The target is an HPr family phosphocarrier protein from Eubacteriales.

Target sequence: MLEFKVLLNMIEDAKKFVSIASKYNMDIIARNPKSIYEVDASSIMGMFSLDLSDPIIITTNNDELGRKFKTEVKKYIVH

Starting antibody Fv, numbered sequentially along each chain: VH: QVQLVQSGAEMKKPGSSVKVSCKASGGTFRSLEADWVRQAPGQGLEWMGGIAITSGETKYAEKFQGRLTITADRATNTAYMELSSLRFEDTAIYYCARKLFSLNRIEDSWYWGQGTLVTVSS VL: DIVMTQSPLSLPVTPGEPASISCRSNQSLQNNFGVLLLNWYLQRPGQSPQVLIYFASQRAPGVPDRFSGSGSGTDFTLKISRVEAEDVGVYYCMQMFDEPYTFGPGTKVDIK

Predicted structure:
């Protein structure tokens, strides 16, 4: 299980992130910190249902594909 | 096809505890959260709390805080709730609802277990 | 906690006729991107609840197109264009805008 934070506070960043996530055959899960509300990162409606004004947590269920995904979305990653 | 199977009915005395299990099996699914909802006889649905499976983060409705514990075991795809200090008004059907994304990445759908009747009587 | 109300609480129907159920929240369920965090569930007699509508207007997979959802802010409507016998049960709205999640009291739809 791979976990990292991203900031997608611009609409175009969120759209691009979803587009990239949609290319991967694995679970990519997004949530606001300290919330049980989780969404599919490949779902545009799901992602916009989150509070994207702050960093969100991304979790993947495949370490190999997850590392490739993390590299591709590197410019959105924050700490 | 994904199935959520809950543990069987329970007869409990006031002051005791009950632990209900909810196992997910069948098909391909993404297990994201497990929520517990109860329904007293002749009443509506009441959300009790939930757990984000991946992080272990939990949330509880205020009225259950302090006596409700929700846990999950990823290895067995099983979520649990434990309600302590049972009262007569805790008599209800307890449902697990689990947020599972479809194989086609279509939006969130809760799948519901069959329910577990917990009867609290002396 | 967000308080949800429903109207009517009891709705006798004749098959083939339309039906409309109202749900209201005491605060907006619309987030900053315009997403409405309101779901509709149907509980048929003796069964567990099932999702009909999510995000106020999106039909869940397998739900017939006679079911439609609409609304904005605090006011939401579920419509059944032509009621069928299998549509009998209790309809609940539920908000997922803020934890704790809360349900409306339910609308019992029954054949007249």
């Amino acid at each position: 299980m791979l976990e990292f934070k991203v900031l997608l506070n611009m609409i175009e960043d969120a759209k691009k992130f979803v587009s990239i996530a949609s290319k991967y055959n694995m679970d990519i899960i997004a949530r606001n910190p300290k919330s049980i509300y989780e969404v599919d990162a490949s779902s545009i409606m799901g992602m916009f249902s989150l509070d994207l004004s702050d960093p969100i947590i991304i979790t993947t269920n495949n370490d190999e594909l997850g590392r490739k995904f993390k590299t591709e979305v590197k410019k959105y990653i924050v700490h | 096809q994904v199935q959520l199977v809950q543990s069987g009915a329970e007869m409990k005395k006031p002051g005791s505890s009950v632990k209900v299990s909810c196992k997910a099996s069948g098909g391909t699914f993404r297990s994201l959260e497990a929520d517990w909802v109860r329904q007293a006889p002749g009443q509506g649905l009441e959300w009790m709390g939930g757990i984000a499976i991946t992080s272990g983060e939990t949330k509880y409705a205020e009225k259950f805080q302090g006596r409700l514990t929700i846990t999950a075991d990823r290895a067995t795809n099983t979520a649990y709730m434990e309600l302590s200090s049972l009262r007569f008004e805790d008599t209800a059907i307890y449902y697990c609802a689990r947020k599972l994304f479809s194989l086609n990445r279509i939006e969130d759908s809760w799948y519901w277990g069959q329910g577990t009747l917990v009867t609290v009587s002396s | 906690d967000i308080v949800m109300t429903q109207s009517p609480l009891s709705l006798p129907v004749t098959p083939g006729e339309p039906a409309s159920i109202s749900c209201r929240s005491n605060q907006s369920l619309q987030n900053n991107f315009g997403v409405l965090l309101l779901n509709w569930y149907l509980q048929r007699p003796g069964q567990s609840p099932q999702v009909l509508i999510y995000f106020a207007s999106q039909r869940a997979p397998g739900v017939p197109d006679r079911f439609s959802g609409s609304g904005s802010g605090t006011d939401f409507t579920l419509k059944i264009s032509r009621v069928e016998a299998e549509d009998v049960g209790v309809y609940y709205c539920m908000q997922m805008f803020d934890e704790p999640y809360t349900f409306g009291p339910g609308t019992k739809v029954d054949i007249k």

All structures and binding effects described here are computed predictions, and none was measured in a laboratory.

Q: What does VH I51P, in CDR-H2, do?

A: It is predicted to weaken binding greatly, so the starting design remains the baseline. VH I51 only grazes target I36, yet the variant has no reliable bound model. Proline restricts the backbone and lacks an amide hydrogen, so it may distort the base of the loop.

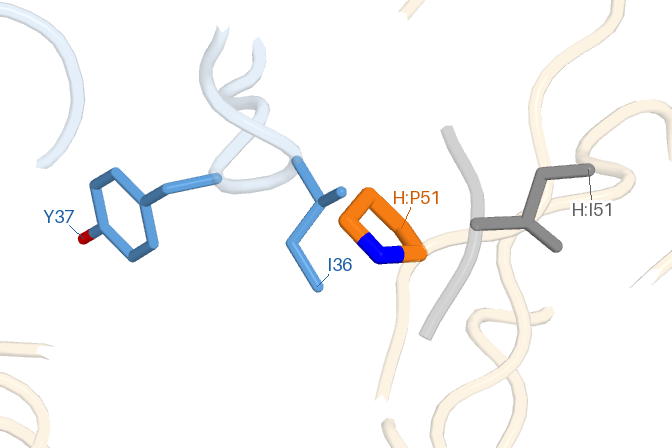
VH I51P laid onto the earlier pose near target I36 and Y37, with the old side chain gray, the new one orange and target residues blue. Throughout, dashed lines are the polar contacts of just the one model drawn; the discussion ignores those that don't recur across predictions.

Q: What about shortening a CDR-H2 acid with VH E57D?

A: Predicted binding is about the same. Glutamate rests against target K34, whereas aspartate forms a salt bridge with target R31. Trading one basic neighbor for another appears to be an even exchange, and the baseline stays.

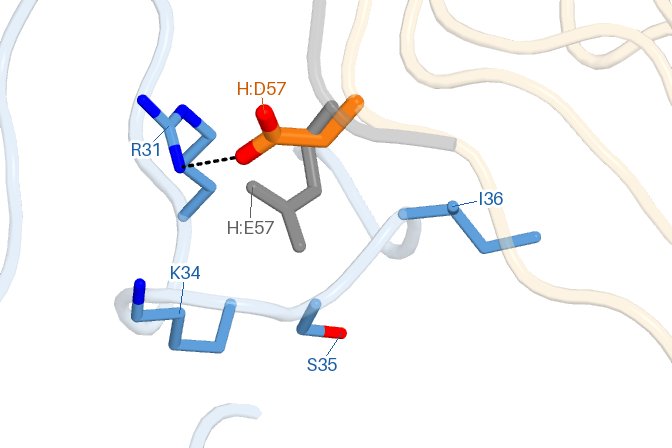
VH E57D with target R31, K34, S35 and I36.

Q: How does VL V35D, in CDR-L1, fare?

A: This substitution is predicted to weaken binding sharply and is dropped. The valine sits against target F48 and S49, and the variant cannot be placed with confidence. A carboxylate probably pays heavily for shedding water beside a phenyl ring.

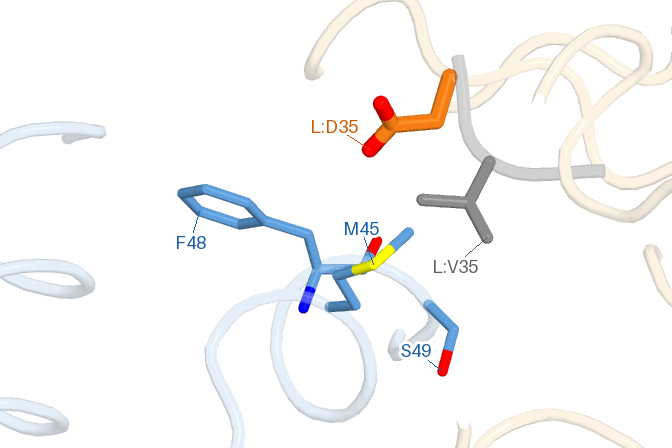
VL V35D with target M45, F48 and S49.

Q: What happens with VH S55T/D108A, spanning CDR-H2 and CDR-H3?

A: The pair leaves predicted binding essentially unchanged and is not kept. Threonine, one methyl group larger, turns a glancing contact with target R31 into a fuller one. VH D108 only brushes target Y37 and V39, and alanine still brushes Y37, so little seems to be at stake there.

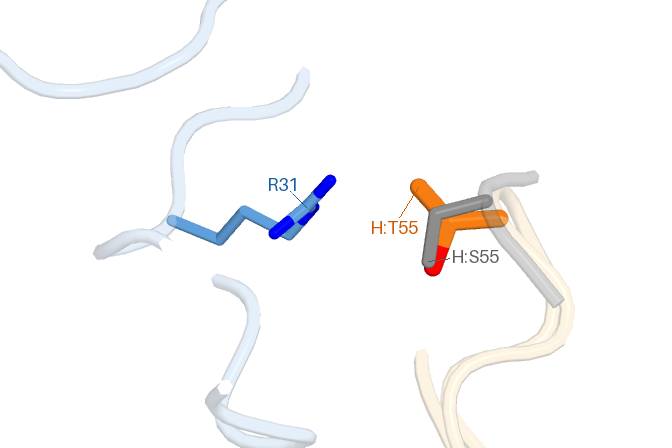
VH S55T with target R31.

Q: And VH G50S/D108S together with VL F33L?

A: This step is predicted to weaken binding, yields no dependable pose and is discarded. VL F33 lies against a hydrophobic patch of target I11, F48 and L52, which leucine may fit differently. VH G50 just reaches target I36, where a side chain could crowd, and VH D108 has only light contacts. No single substitution can be blamed.

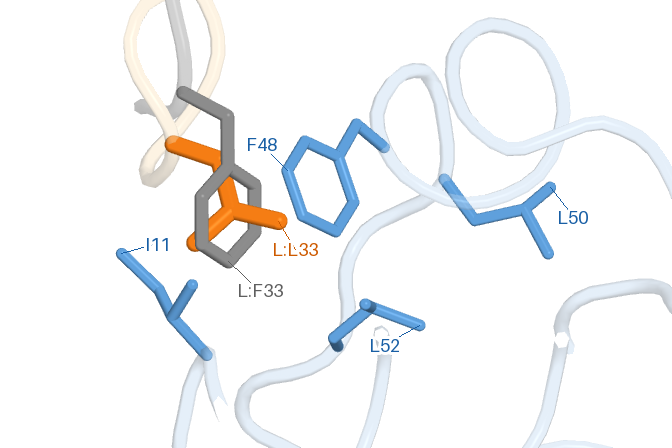
VL F33L with target I11, F48, L50 and L52.

Q: What does VH A52K/T54G do to CDR-H2?

A: It is predicted to weaken binding severely, and the baseline stands. VH A52 nestles against target I36 and E38, while VH T54 hydrogen bonds to that same glutamate. The variant has no reliable pose, but lysine may be too long for the space despite its complementary charge, and glycine has no hydroxyl to offer.

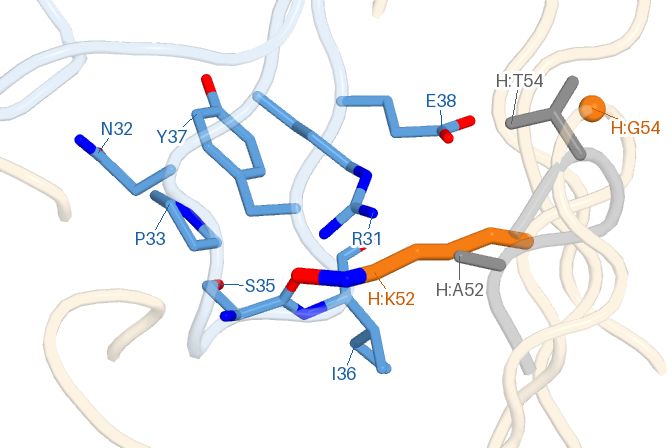
VH A52K/T54G with nearby target residues, including R31, I36 and E38.

Q: How about VH G50Q/R105K with VL F55A?

A: The combination is predicted to weaken binding greatly and is set aside. In the baseline, VH R105 makes a salt bridge to target D40 and a hydrogen bond to target S42, while VL F55 covers target M45 and S49. No trustworthy pose emerges, so altered polar contacts, the missing ring and crowding at VH position 50 all remain possible causes.

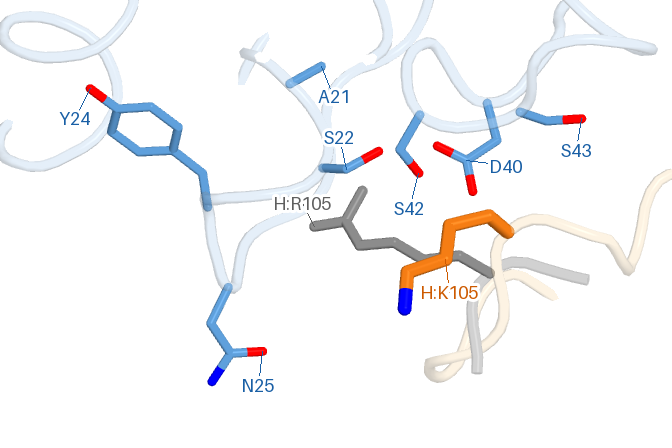
VH R105K with nearby target residues, including D40, S42 and S43.

Q: What does VH S55T do on its own?

A: Predicted binding holds level, and serine stays. Threonine again leans more fully on target R31, but this extra contact apparently adds little.

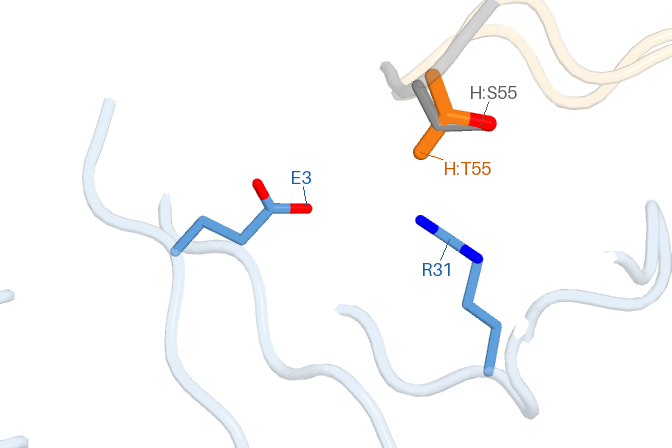
VH S55T with target E3 and R31.

Q: What follows from VH I106K, in CDR-H3?

A: It is predicted to strengthen binding greatly and becomes the baseline. Isoleucine has no consistent target contact, and lysine only skims target S43. Elsewhere, VH R30 gains a hydrogen bond to the target M26 backbone, the VH T54 backbone gains one to target E38, and VH L32 shifts from target I29 to V39. VH R105 loses its salt bridge and hydrogen bond. These contacts do not readily explain so large a gain, though lysine may suit an exposed site better.

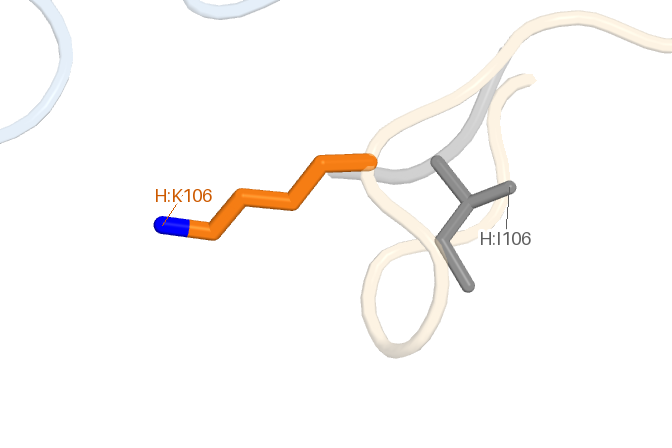
VH I106K, with no target residue close enough to draw.

Q: What is the effect of VH G50P/A52L?

A: The pair is predicted to weaken binding sharply and is dropped. Both original residues are small and lie by target I36. The variant gives no reliable pose, plausibly because proline strains the backbone or leucine overfills the space.

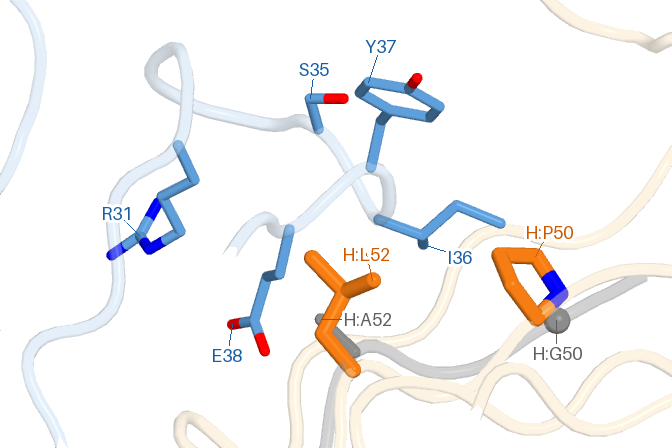
VH G50P/A52L laid onto the earlier pose near target I36, Y37 and E38.

Q: What about VH E33T/A52G combined with VL F33N?

A: This step is predicted to strengthen binding, and all three substitutions join the baseline. In CDR-H1, VH T33 contacts target Y37 where glutamate met target I36. VH G52 eases away from target I36 and E38, and the neighboring VH I53 backbone gains a hydrogen bond to E38. VL N33 exchanges broad hydrophobic contact for hydrogen bonds to the backbone of target F48 and L50. Less bulk may let CDR-H2 settle closer, but this step alone cannot assign credit.

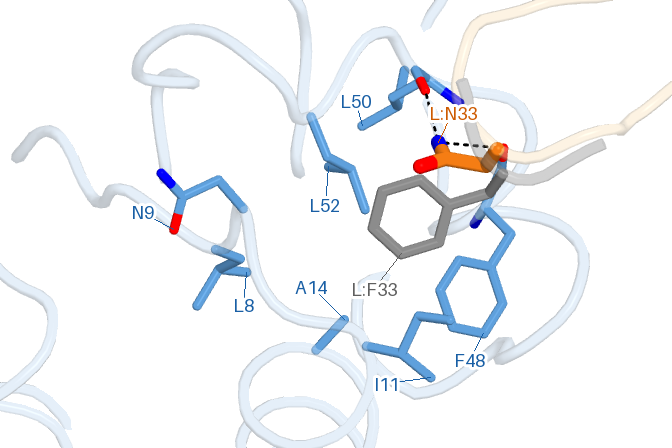
VL F33N with nearby target residues, including I11, F48, L50 and L52.

Q: What if VL N33F restores the phenylalanine?

A: Binding is predicted to stay about the same, so asparagine remains. The ring spreads across target N9, M10, I11, F48 and L52 in place of the backbone hydrogen bonds. The two ways of holding this patch look comparable, which suggests that the previous gain owes more to the VH pair.

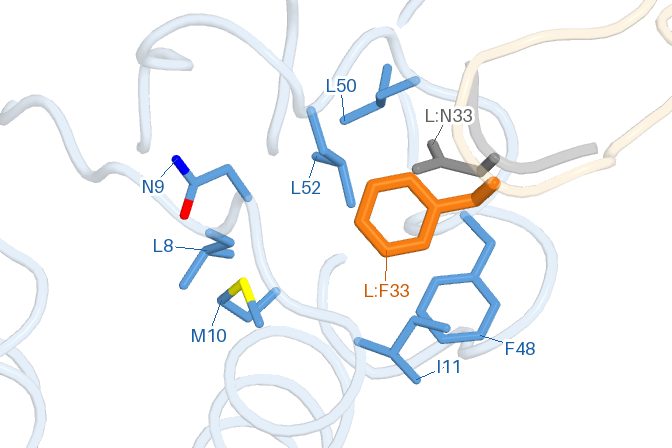
VL N33F with nearby target residues, including N9, M10, I11, F48 and L52.

Q: How does VH R30I/G52A/F101S, one substitution in each VH CDR, fare?

A: It is predicted to weaken binding and is not kept. VH R30 forms salt bridges with target D27 and D40 and a hydrogen bond to the target M26 backbone, whereas isoleucine merely rests on target D27 and I29. VH A52 regains its earlier packing, and VH S101 hydrogen bonds to target D40 but gives up the ring's contact with target S43. VH D108 also ends up near target D40. Lost charge pairing and this repulsion are plausible causes.

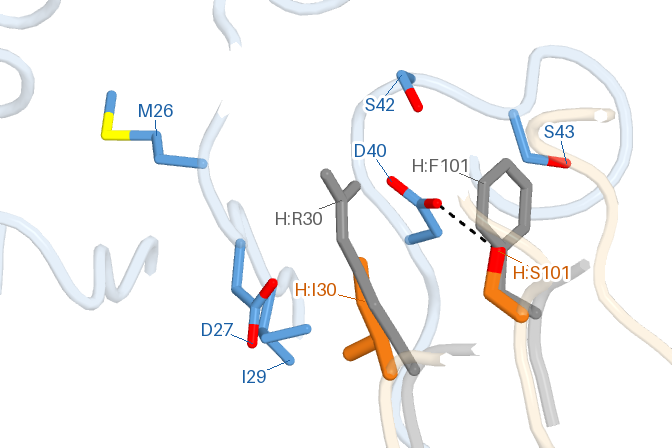
VH R30I/F101S with target M26, D27, I29, D40, S42 and S43.

Q: What does VH K99Y, in CDR-H3, change?

A: It makes no clear difference to predicted binding, and lysine stays. Lysine hydrogen bonds to the target E38 backbone, while tyrosine lies against target Y37 and hydrogen bonds to it. Even with added contacts from VH T33 to target I36 and VH D108 to target S43, the exchange seems to balance out.

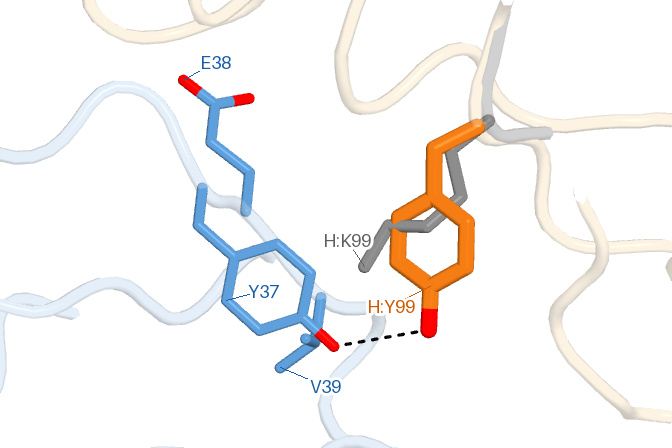
VH K99Y with target Y37, E38 and V39.

Q: What happens when VH T54Y is paired with VL M96I?

A: Together they are predicted to strengthen binding, and both enter the baseline. Tyrosine keeps the backbone hydrogen bond to target E38, gives up threonine's side-chain bond to it and gains one to target D27. Its ring spans target M1, D27, I29 and E38. In CDR-L3, VL I96 touches target Y37 less than methionine does. The tyrosine's reach is the likelier explanation, although neither substitution is tested alone.

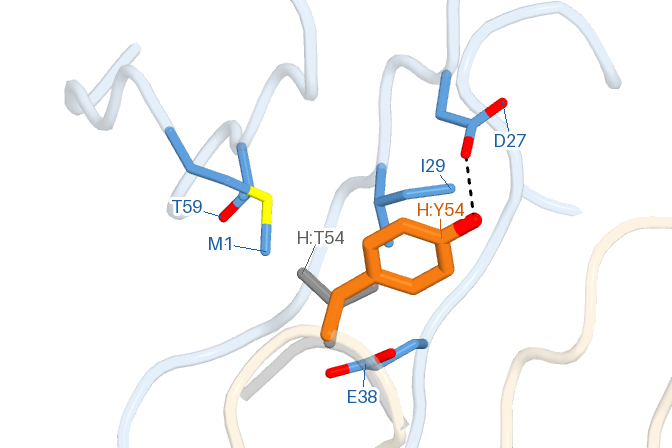
VH T54Y with target M1, D27, I29, E38 and T59.

Q: And VH R30P/T33A with VL F55V?

A: This set is predicted to weaken binding greatly and is discarded. VH P30 still meets target D27 but makes none of arginine's salt bridges or hydrogen bonds. VH A33 loses the packing against target Y37, and VL V55 reaches target M45 but no longer S49. CDR-L1 also loses hydrogen bonds to target L50 and S53. The losses probably add up across both chains.

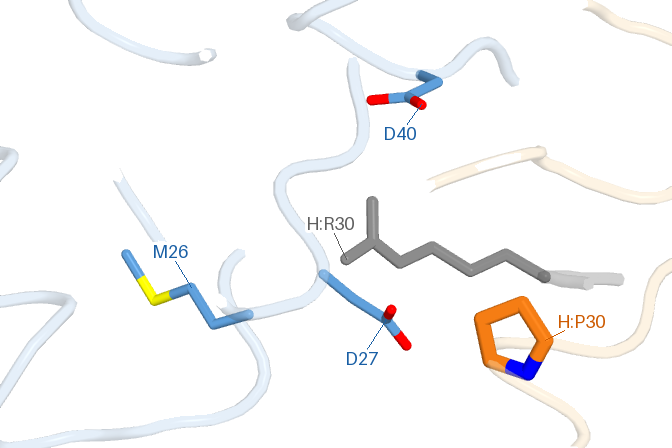
VH R30P with target M26, D27 and D40.

Q: What does VH R30G do by itself?

A: It is predicted to weaken binding, so arginine stays. Glycine makes no lasting target contact, removing the links to target M26, D27 and D40, and VL N32 loses its hydrogen bond to target S53. New packing of VH F101 against target D27 and I29 apparently cannot compensate. This isolated substitution supports a real role for the arginine in the model.

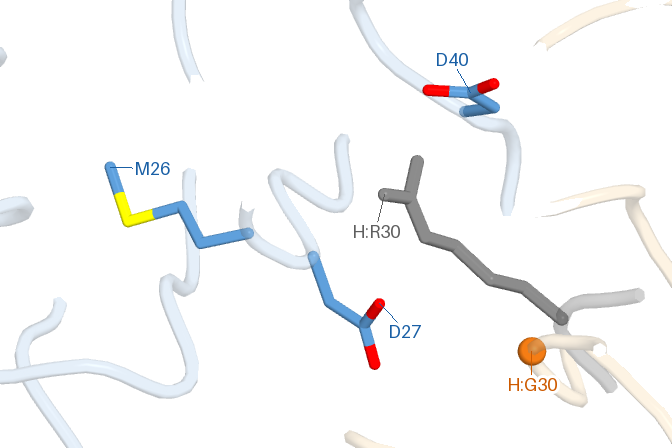
VH R30G with target M26, D27 and D40.

Q: What about VH R30G/Y54F?

A: The pair is predicted to weaken binding, leaving the baseline in place. Phenylalanine preserves the ring's packing and the backbone bond to target E38, but lacks the hydroxyl that bonds to target D27. Glycine again forfeits the arginine's contacts, which could account for the result, so the hydroxyl's worth remains unclear.

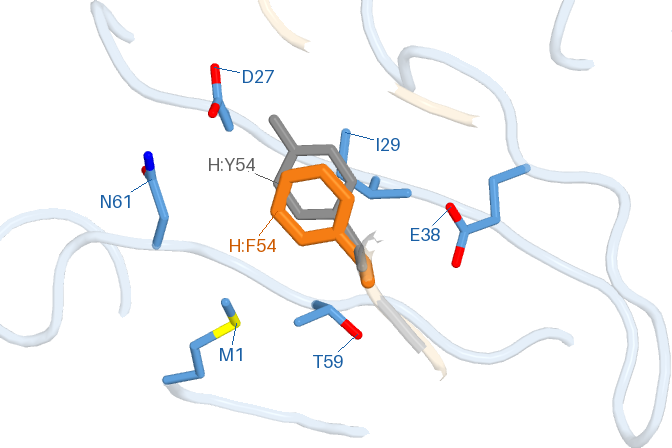
VH Y54F with nearby target residues, including M1, D27, I29 and E38.

The best design carries VH E33T/A52G/T54Y/I106K and VL F33N/M96I, which together are predicted to strengthen binding greatly over the start.

Its sequence: VH: QVQLVQSGAEMKKPGSSVKVSCKASGGTFRSLTADWVRQAPGQGLEWMGGIGIYSGETKYAEKFQGRLTITADRATNTAYMELSSLRFEDTAIYYCARKLFSLNRKEDSWYWGQGTLVTVSS VL: DIVMTQSPLSLPVTPGEPASISCRSNQSLQNNNGVLLLNWYLQRPGQSPQVLIYFASQRAPGVPDRFSGSGSGTDFTLKISRVEAEDVGVYYCMQIFDEPYTFGPGTKVDIK

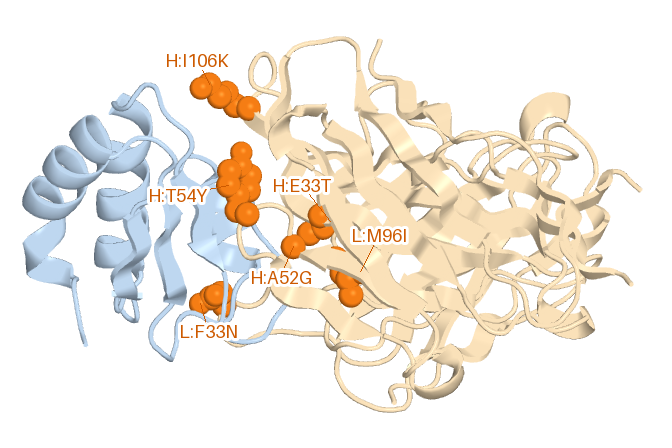
The whole final complex, with the target pale blue, the binder pale orange and side chains that differ from the start as orange spheres.

So what does this target want? The predictions favor arginine at VH 30, pairing with target D27 and D40, and a CDR-H2 whose backbone hydrogen bonds to target E38. That loop does best with small residues at VH 50 and 52 and, probably, tyrosine at VH 54. Lysine is strongly favored over isoleucine at VH 106, despite making little direct contact.

On the VL side, the favored designs keep nonpolar V35 and F55 against the target surface around M45, F48 and S49, while either asparagine or phenylalanine serves at VL 33. The predictions argue against aspartate at VL 35, proline at VH 51 and removal of VH R30. Bulk at VH 50 or 52 and a smaller residue at VL 55 also look unfavorable, though that evidence comes only from combined substitutions.